Nanobody substitutions against an archaeal TATA-box-binding protein

The target was an archaeal TATA-box-binding protein, or possibly one domain of it, from a family that recognizes promoter DNA.

Target sequence: MKRINFRIENIVASANLGMELDLYTLGKKLANVEYEPEQFPGAILKLRNPRASLLLFKNGKIICTGCRTEKEVRKAINQAVAILRKAQKK

Starting nanobody: QVQLQESGGGLVQAGGSLRLSCAASGNISGIGFMGWYRQAPGKEREFVAGILLRDIDYADSVKGRFTISRDNAKNTVYLQMNSLKPEDTAVYYCAALNLVTLKNYWGQGTQVTVSS

Predicted starting complex, target first:
């Protein structure tokens, strides 16, 4: 019997940022953030490198999807944190 | 390719209770959010309650009165609505989000009418 080969096609990961997010302001300030609360209670931040989408919630929970490795997940989350902290300085 | 079927709406007097159900079928393997929205006449659709993976959230206007729960074996979410008020009158919609494709899915809605 041959071994079953597999490949990870997508990783969905969750994290808590430990800070509240102003989703309306983020959607207005950032071109790569969409916030449509009538459709979904979170905002969506899209990244290009790595190519990932992050669901953002007002209580600071985020969901990262679209990555294929743990290294990419870490990179995507770190980029998102930097972007969000910068946008929320005021 | 995802179908959401709501049930359990109806007419109830203020102070009463109703339980809504939403059964999901089809290609549901990537669904990671399920929840409820409502739309009253002349108003925009608003979030009521939702389950994202394992986390539950509620709109402020329903906290303490409504409880959302899920039966994973049946792919069904429930909304237990207690202490109903006339302002809870609306069409209630089940919503789902696939966390891989980011596609939203909606049910057809079920009417809840709370009489004073």

The site combined a strand surface (V12, S14, I44, K46, S53, L55, F57, K61, I63 and T65) with loop residues N10 and P37 through P41. The binder's framework met that loop stretch through Y37, R45, F47 and W106, while its antigen-binding loops, CDR1 to CDR3, spread over the loop and strands. Numbering runs sequentially along each chain, without an antibody scheme.

Every structure and binding outcome here was computed, and nothing was measured. Each mutant was made from, and compared with, the best design so far, called the template.

Mutant 1. F33M/L99V: predicted binding deteriorated versus the template. In CDR1, M33 packed on target F40 and P41 as phenylalanine had. In CDR3, V99 kept leucine's packing on target V12 and backbone hydrogen bond to T65, and binder L102 gained target I44. The contacts did not explain the decline, and neither substitution was kept.

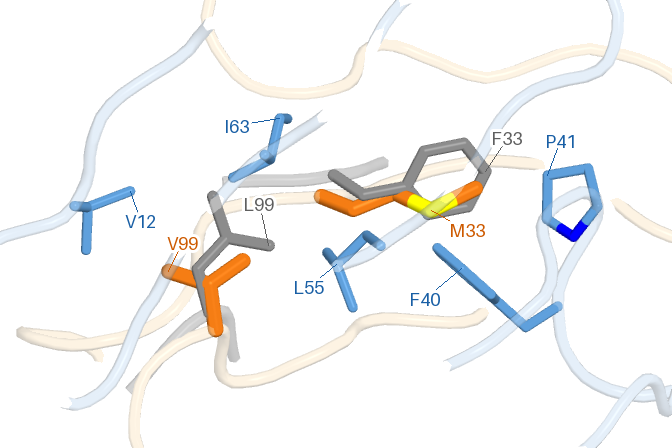
L99V and F33M near target V12, F40 and P41, with old side chains gray, new ones orange and target residues blue. Only one of the repeated predictions is pictured each time, with dashes for its possible hydrogen bonds; the text follows the consensus of the predictions, so the two can differ.

Mutant 2. Carrying L102R, the nanobody was predicted to be a much weaker binder than the template. This CDR3 leucine had only grazed target I44, S53, L55 and T65, whereas arginine packed on S53. A long, charged side chain may have been costly beside this partly hydrophobic patch.

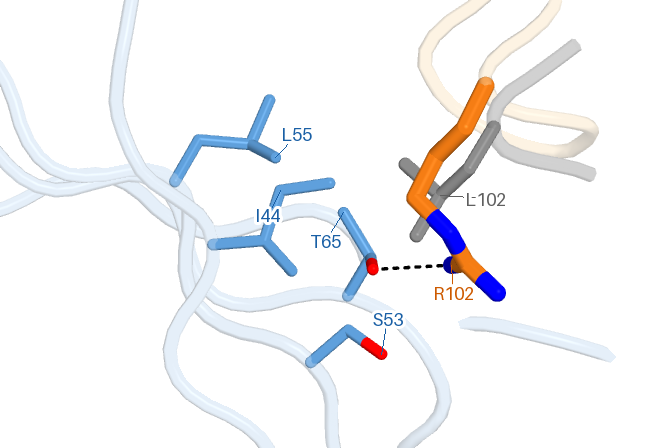
L102R beside target I44, S53, L55 and T65.

Mutant 3. With L97Y/L99K, binding was expected to decrease sharply. In CDR3, Y97 extended leucine's contact with target F40 to I44 and L55, K99 retained the V12 and T65 contacts, and binder N104 gained a hydrogen bond to target Q39. Placing lysine's charge against hydrophobic V12 might have outweighed these gains, though the substitutions were not separated.

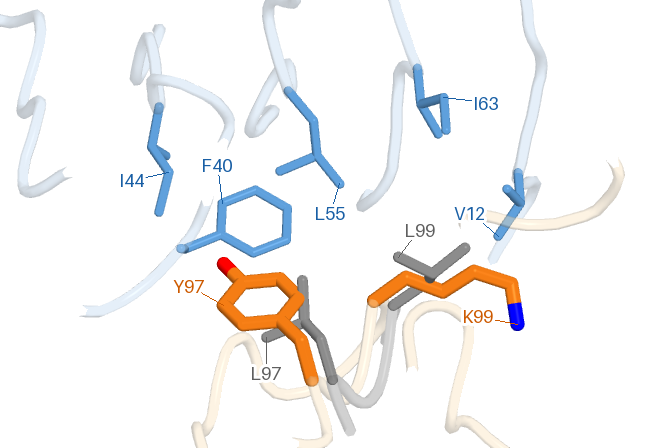
L99K and L97Y near target V12, F40, I44 and L55.

Mutant 4. The L52N/D55A/L97I mutant was modelled to associate far less readily than the template, and could not be placed reliably on the target. In CDR2, L52 had packed on target F57, K61 and I63, and D55 had formed a salt bridge with K61; in CDR3, L97 had touched target F40. Making the first polar and the second uncharged plausibly undermined CDR2's hold, but no single cause was established.

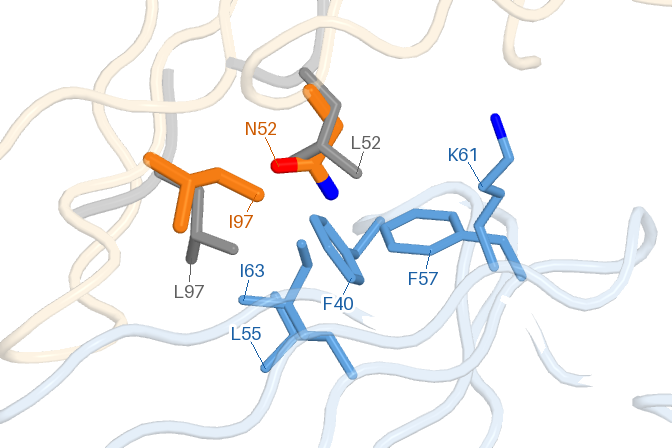
L52N and L97I near target F40, F57, K61 and I63.

Mutant 5. F33M/L53D/L102R performed far worse than the template in the predictions. M33 kept target P41 but traded F40 for F57. In CDR2, D53 replaced a marginal contact with target I63 by a salt bridge to K61. R102 packed on target L55, while binder L99 lost target V12 and T65. The new salt bridge did not rescue a design containing L102R, already unfavorable alone.

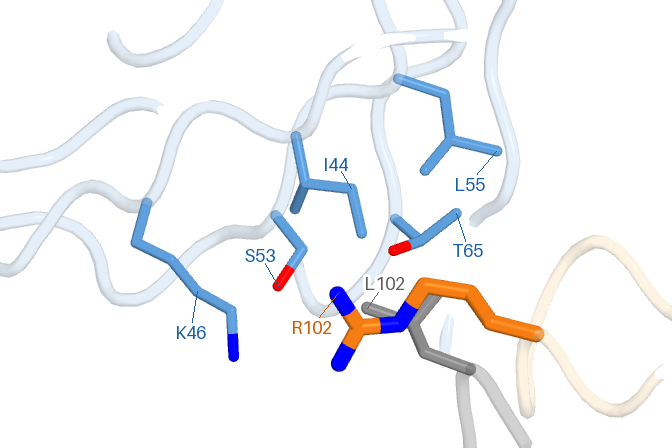
L102R among target I44, K46, S53, L55 and T65.

Mutant 6. F33S/V100Y: predicted binding fell below the template's. In CDR3, V100 had scarcely reached target N10 and T65, whereas tyrosine packed on N10 and V12 and made a backbone hydrogen bond to N10. Binder L102 also gained target T65. Serine, however, lost phenylalanine's packing on target P41 and only brushed F40, which probably cost more than was gained.

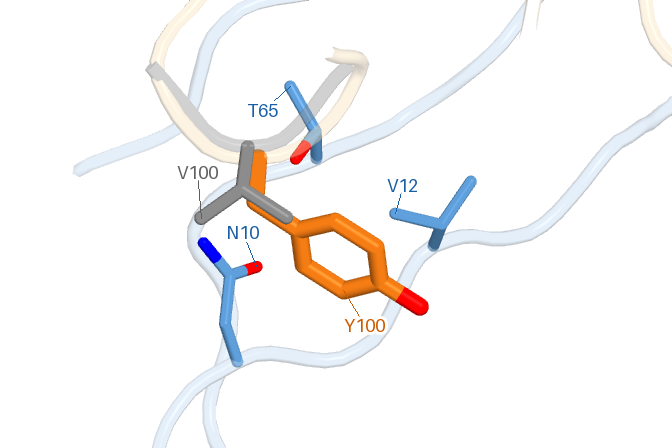
V100Y beside target N10, V12 and T65.

Mutant 7. Carrying F33W, the nanobody was predicted to be a stronger binder, and it became the template. Tryptophan packed on the same target residues, F40 and P41, and binder Y37 gained a hydrogen bond to the backbone of target P37. The broader ring probably covered the phenylalanine and proline more fully, and may have helped seat the loop against the framework.

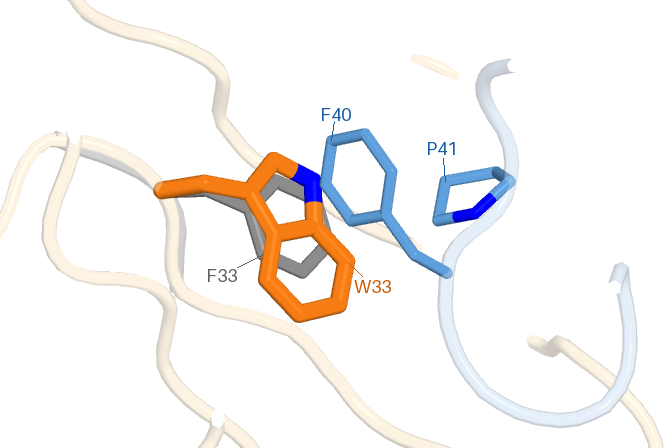
F33W against target F40 and P41.

Mutant 8. With W33F/L52W/L99K, binding was expected to drop steeply, and no dependable pose emerged. In the template, W33 had packed on target F40 and P41, L52 on F57 and I63, and L99 on V12. Besides undoing the previous gain, this mutant may have crowded the strands at position 52 and put a charge beside target V12.

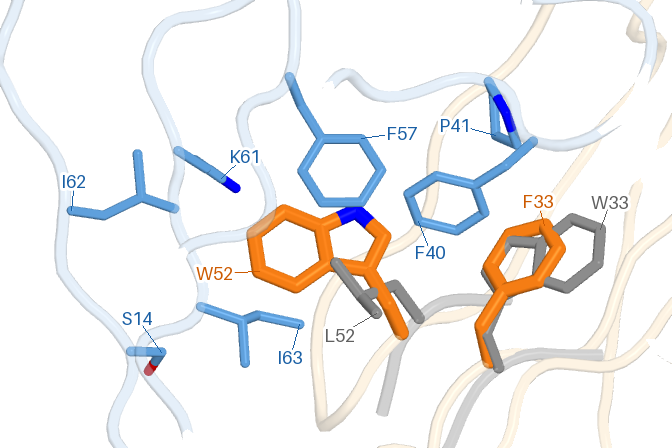
L52W and W33F near target F40, P41, F57 and I63.

Mutant 9. The L52I/L97F mutant was modelled to associate more readily and became the template. I52 kept leucine's packing on target F57 and I63 and added K61. F97 reached beyond target F40 to I44 and L55, although binder V100 lost its packing on target N10. Both substitutions plausibly improved the nonpolar fit, so neither could take sole credit.

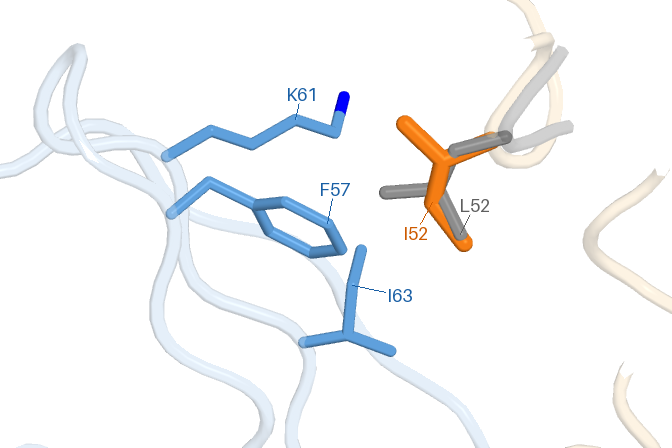
L52I against target F57, K61 and I63.

Mutant 10. I56P/F97K/V100F performed better than the template in the predictions, and all three substitutions were carried forward. CDR2 position 56 had no stable target contact before or after. K97 kept target F40 but gave up I44 and L55, and binder N104 and W106 lost hydrogen bonds to target Q39. F100 packed on target N10 and V12, where valine had made only glancing contact with N10 and T65. That ring may have helped, as might proline stiffening CDR2, but their contributions were not isolated.

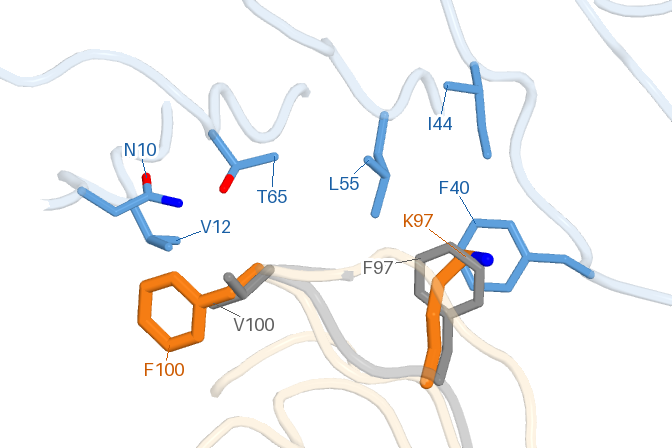
F97K and V100F near target N10, V12, F40, I44 and L55.

Mutant 11. I52Y/N104H: predicted binding deteriorated. Y52 retained target I63 but lost F57 and K61. In CDR3, H104 hydrogen-bonded to the backbone of target Q39, which asparagine had hardly touched, and packed on F40. Binder Y37 gained target F40, and binder L99 gained target I63. The decline despite these additions suggested that position 52 suited a compact aliphatic residue better than a ring.

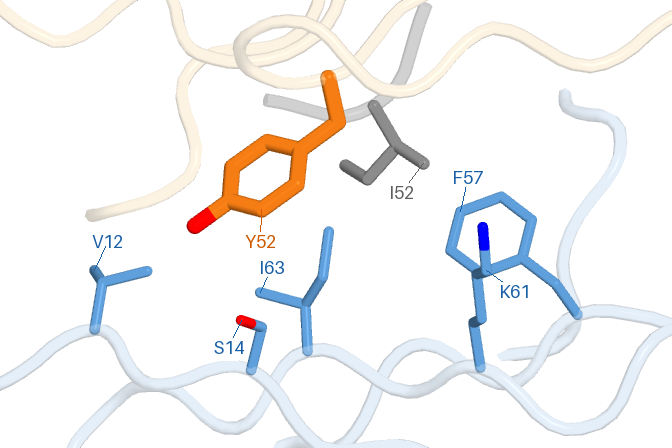
I52Y near target F57, K61 and I63.

Mutant 12. Carrying R54G/N98D, the nanobody was predicted to bind about as well as the template, which was retained. Neither position 54 in CDR2 nor position 98 in CDR3 held a lasting target contact before or after, which probably explained why the shift in charge mattered little.

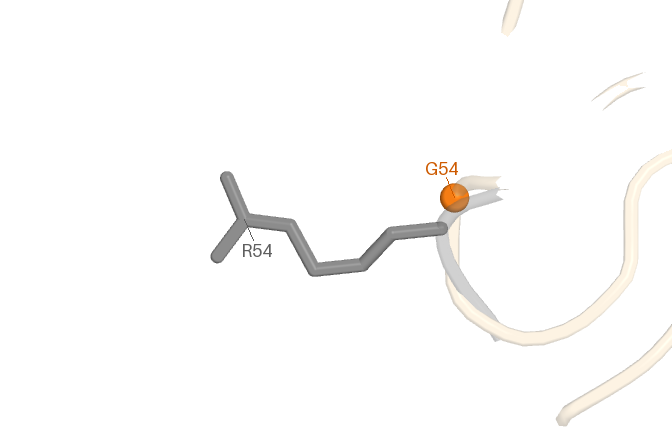
R54G, with no target residue near enough to be drawn.

Mutant 13. With K97V, binding was expected to decrease. Valine still packed on target F40, binder L102 gained target L55 and T65, and binder N104 regained its hydrogen bond to the target Q39 backbone. These contacts left the decline unexplained, and lysine had shown no salt bridge to lose.

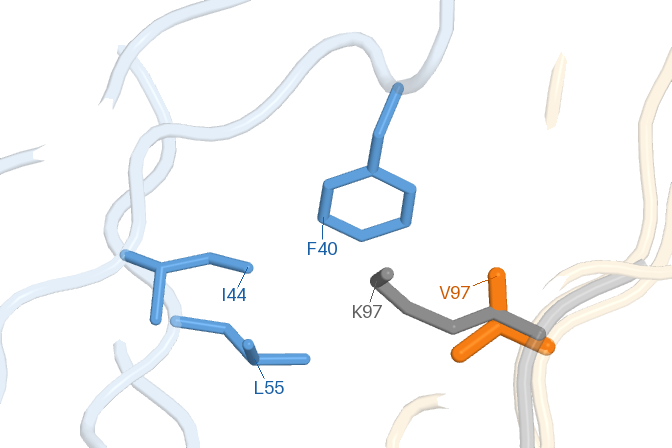
K97V near target F40, I44 and L55.

Mutant 14. The K97S mutant was modelled to associate less readily than the template. Serine also touched target F40, and binder L102 gained target I44 and L55, but binder Y37 lost its packing on target Q39. Together with valine, this suggested that a short side chain could not replace lysine's long nonpolar stem against F40.

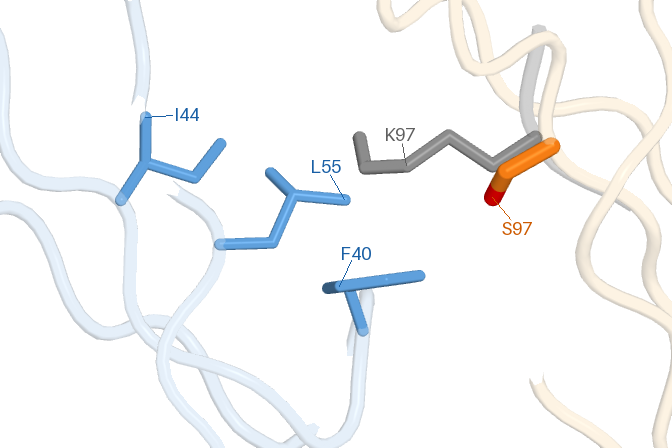
K97S near target F40, I44 and L55.

Mutant 15. D55W/K97Y/F100T performed worse than the template in the predictions. W55 packed on target S14 and K61 but forfeited the salt bridge. Y97 added target L55 to F40, and T100 exchanged packing on target N10 and V12 for a hydrogen bond to N10. Binder N104 gained a hydrogen bond to target Q39, while binder Y37 and I52 lost target Q39 and K61, respectively. Losing either the charge pair or the ring at position 100 could have contributed.

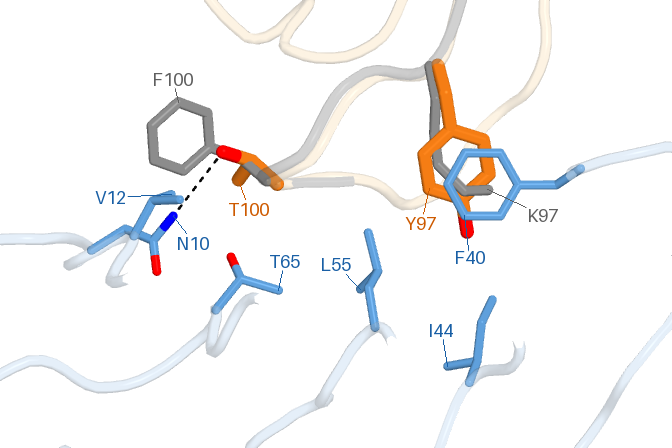
K97Y and F100T near target N10, V12, F40 and L55.

Mutant 16. K97D/F100L: predicted binding deteriorated severely, leaving no trustworthy pose. K97 had packed on target F40, and F100 on target N10 and V12. A short, charged aspartate was probably a poor neighbor for F40, though the loss of the ring at position 100 may also have mattered.

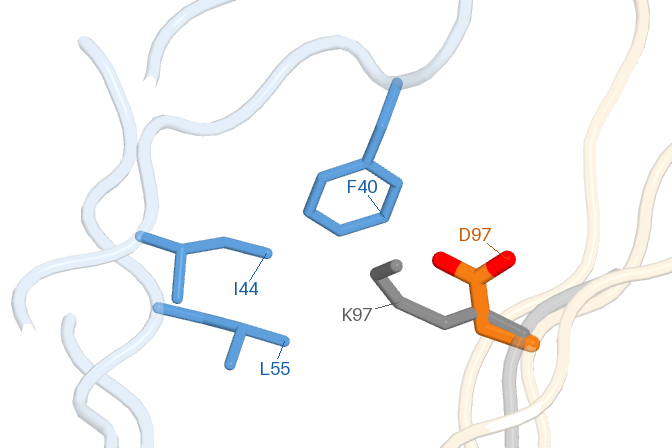
K97D near target F40, I44 and L55, with the mutant superimposed on the template's pose.

Mutant 17. Carrying D55E, the nanobody was predicted to bind much as the template did, and aspartate was retained. Glutamate preserved both the packing on target K61 and the salt bridge, presumably because the flexible lysine could accommodate either acid.

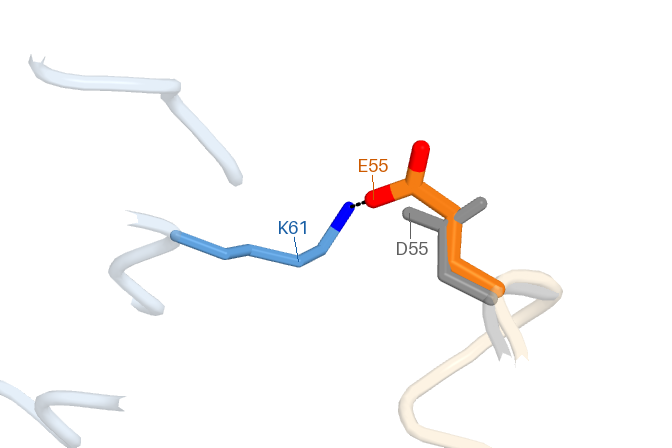
D55E beside target K61.

The best design overall was mutant 10, which differed from the start by F33W/L52I/I56P/L97K/V100F. It was predicted to bind far better than the starting nanobody, with a confidently modelled interface.

Final nanobody: QVQLQESGGGLVQAGGSLRLSCAASGNISGIGWMGWYRQAPGKEREFVAGIILRDPDYADSVKGRFTISRDNAKNTVYLQMNSLKPEDTAVYYCAAKNLFTLKNYWGQGTQVTVSS

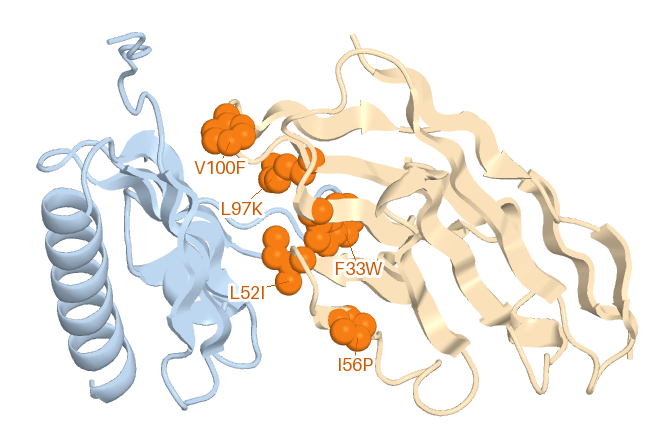
The final complex, with the target pale blue, the binder pale orange and side chains that differ from the start as orange spheres.

At the target's F40 and P41, the predictions favored a large aromatic at binder position 33, where tryptophan gave the only improvement traced to a single substitution. Framework Y37, R45, F47 and W106 held the same loop but were never varied. Binder position 97 also met target F40, and there lysine outperformed valine and serine, although phenylalanine had featured in an earlier gain.

On the strands, the predictions favored an aliphatic residue such as isoleucine at binder position 52 against target F57 and I63, and either acid at 55 opposite target K61. Leucine at 99 and phenylalanine at 100 covered target V12 and N10. Most of these preferences came from combined substitutions and remained tentative.

The predictions argued most directly against arginine at binder position 102 and short side chains at 97, and less certainly against lysine at 99, asparagine or aromatics at 52, and losing the ring at 33 or the acid at 55. Extra contacts alone did not ensure better predicted binding.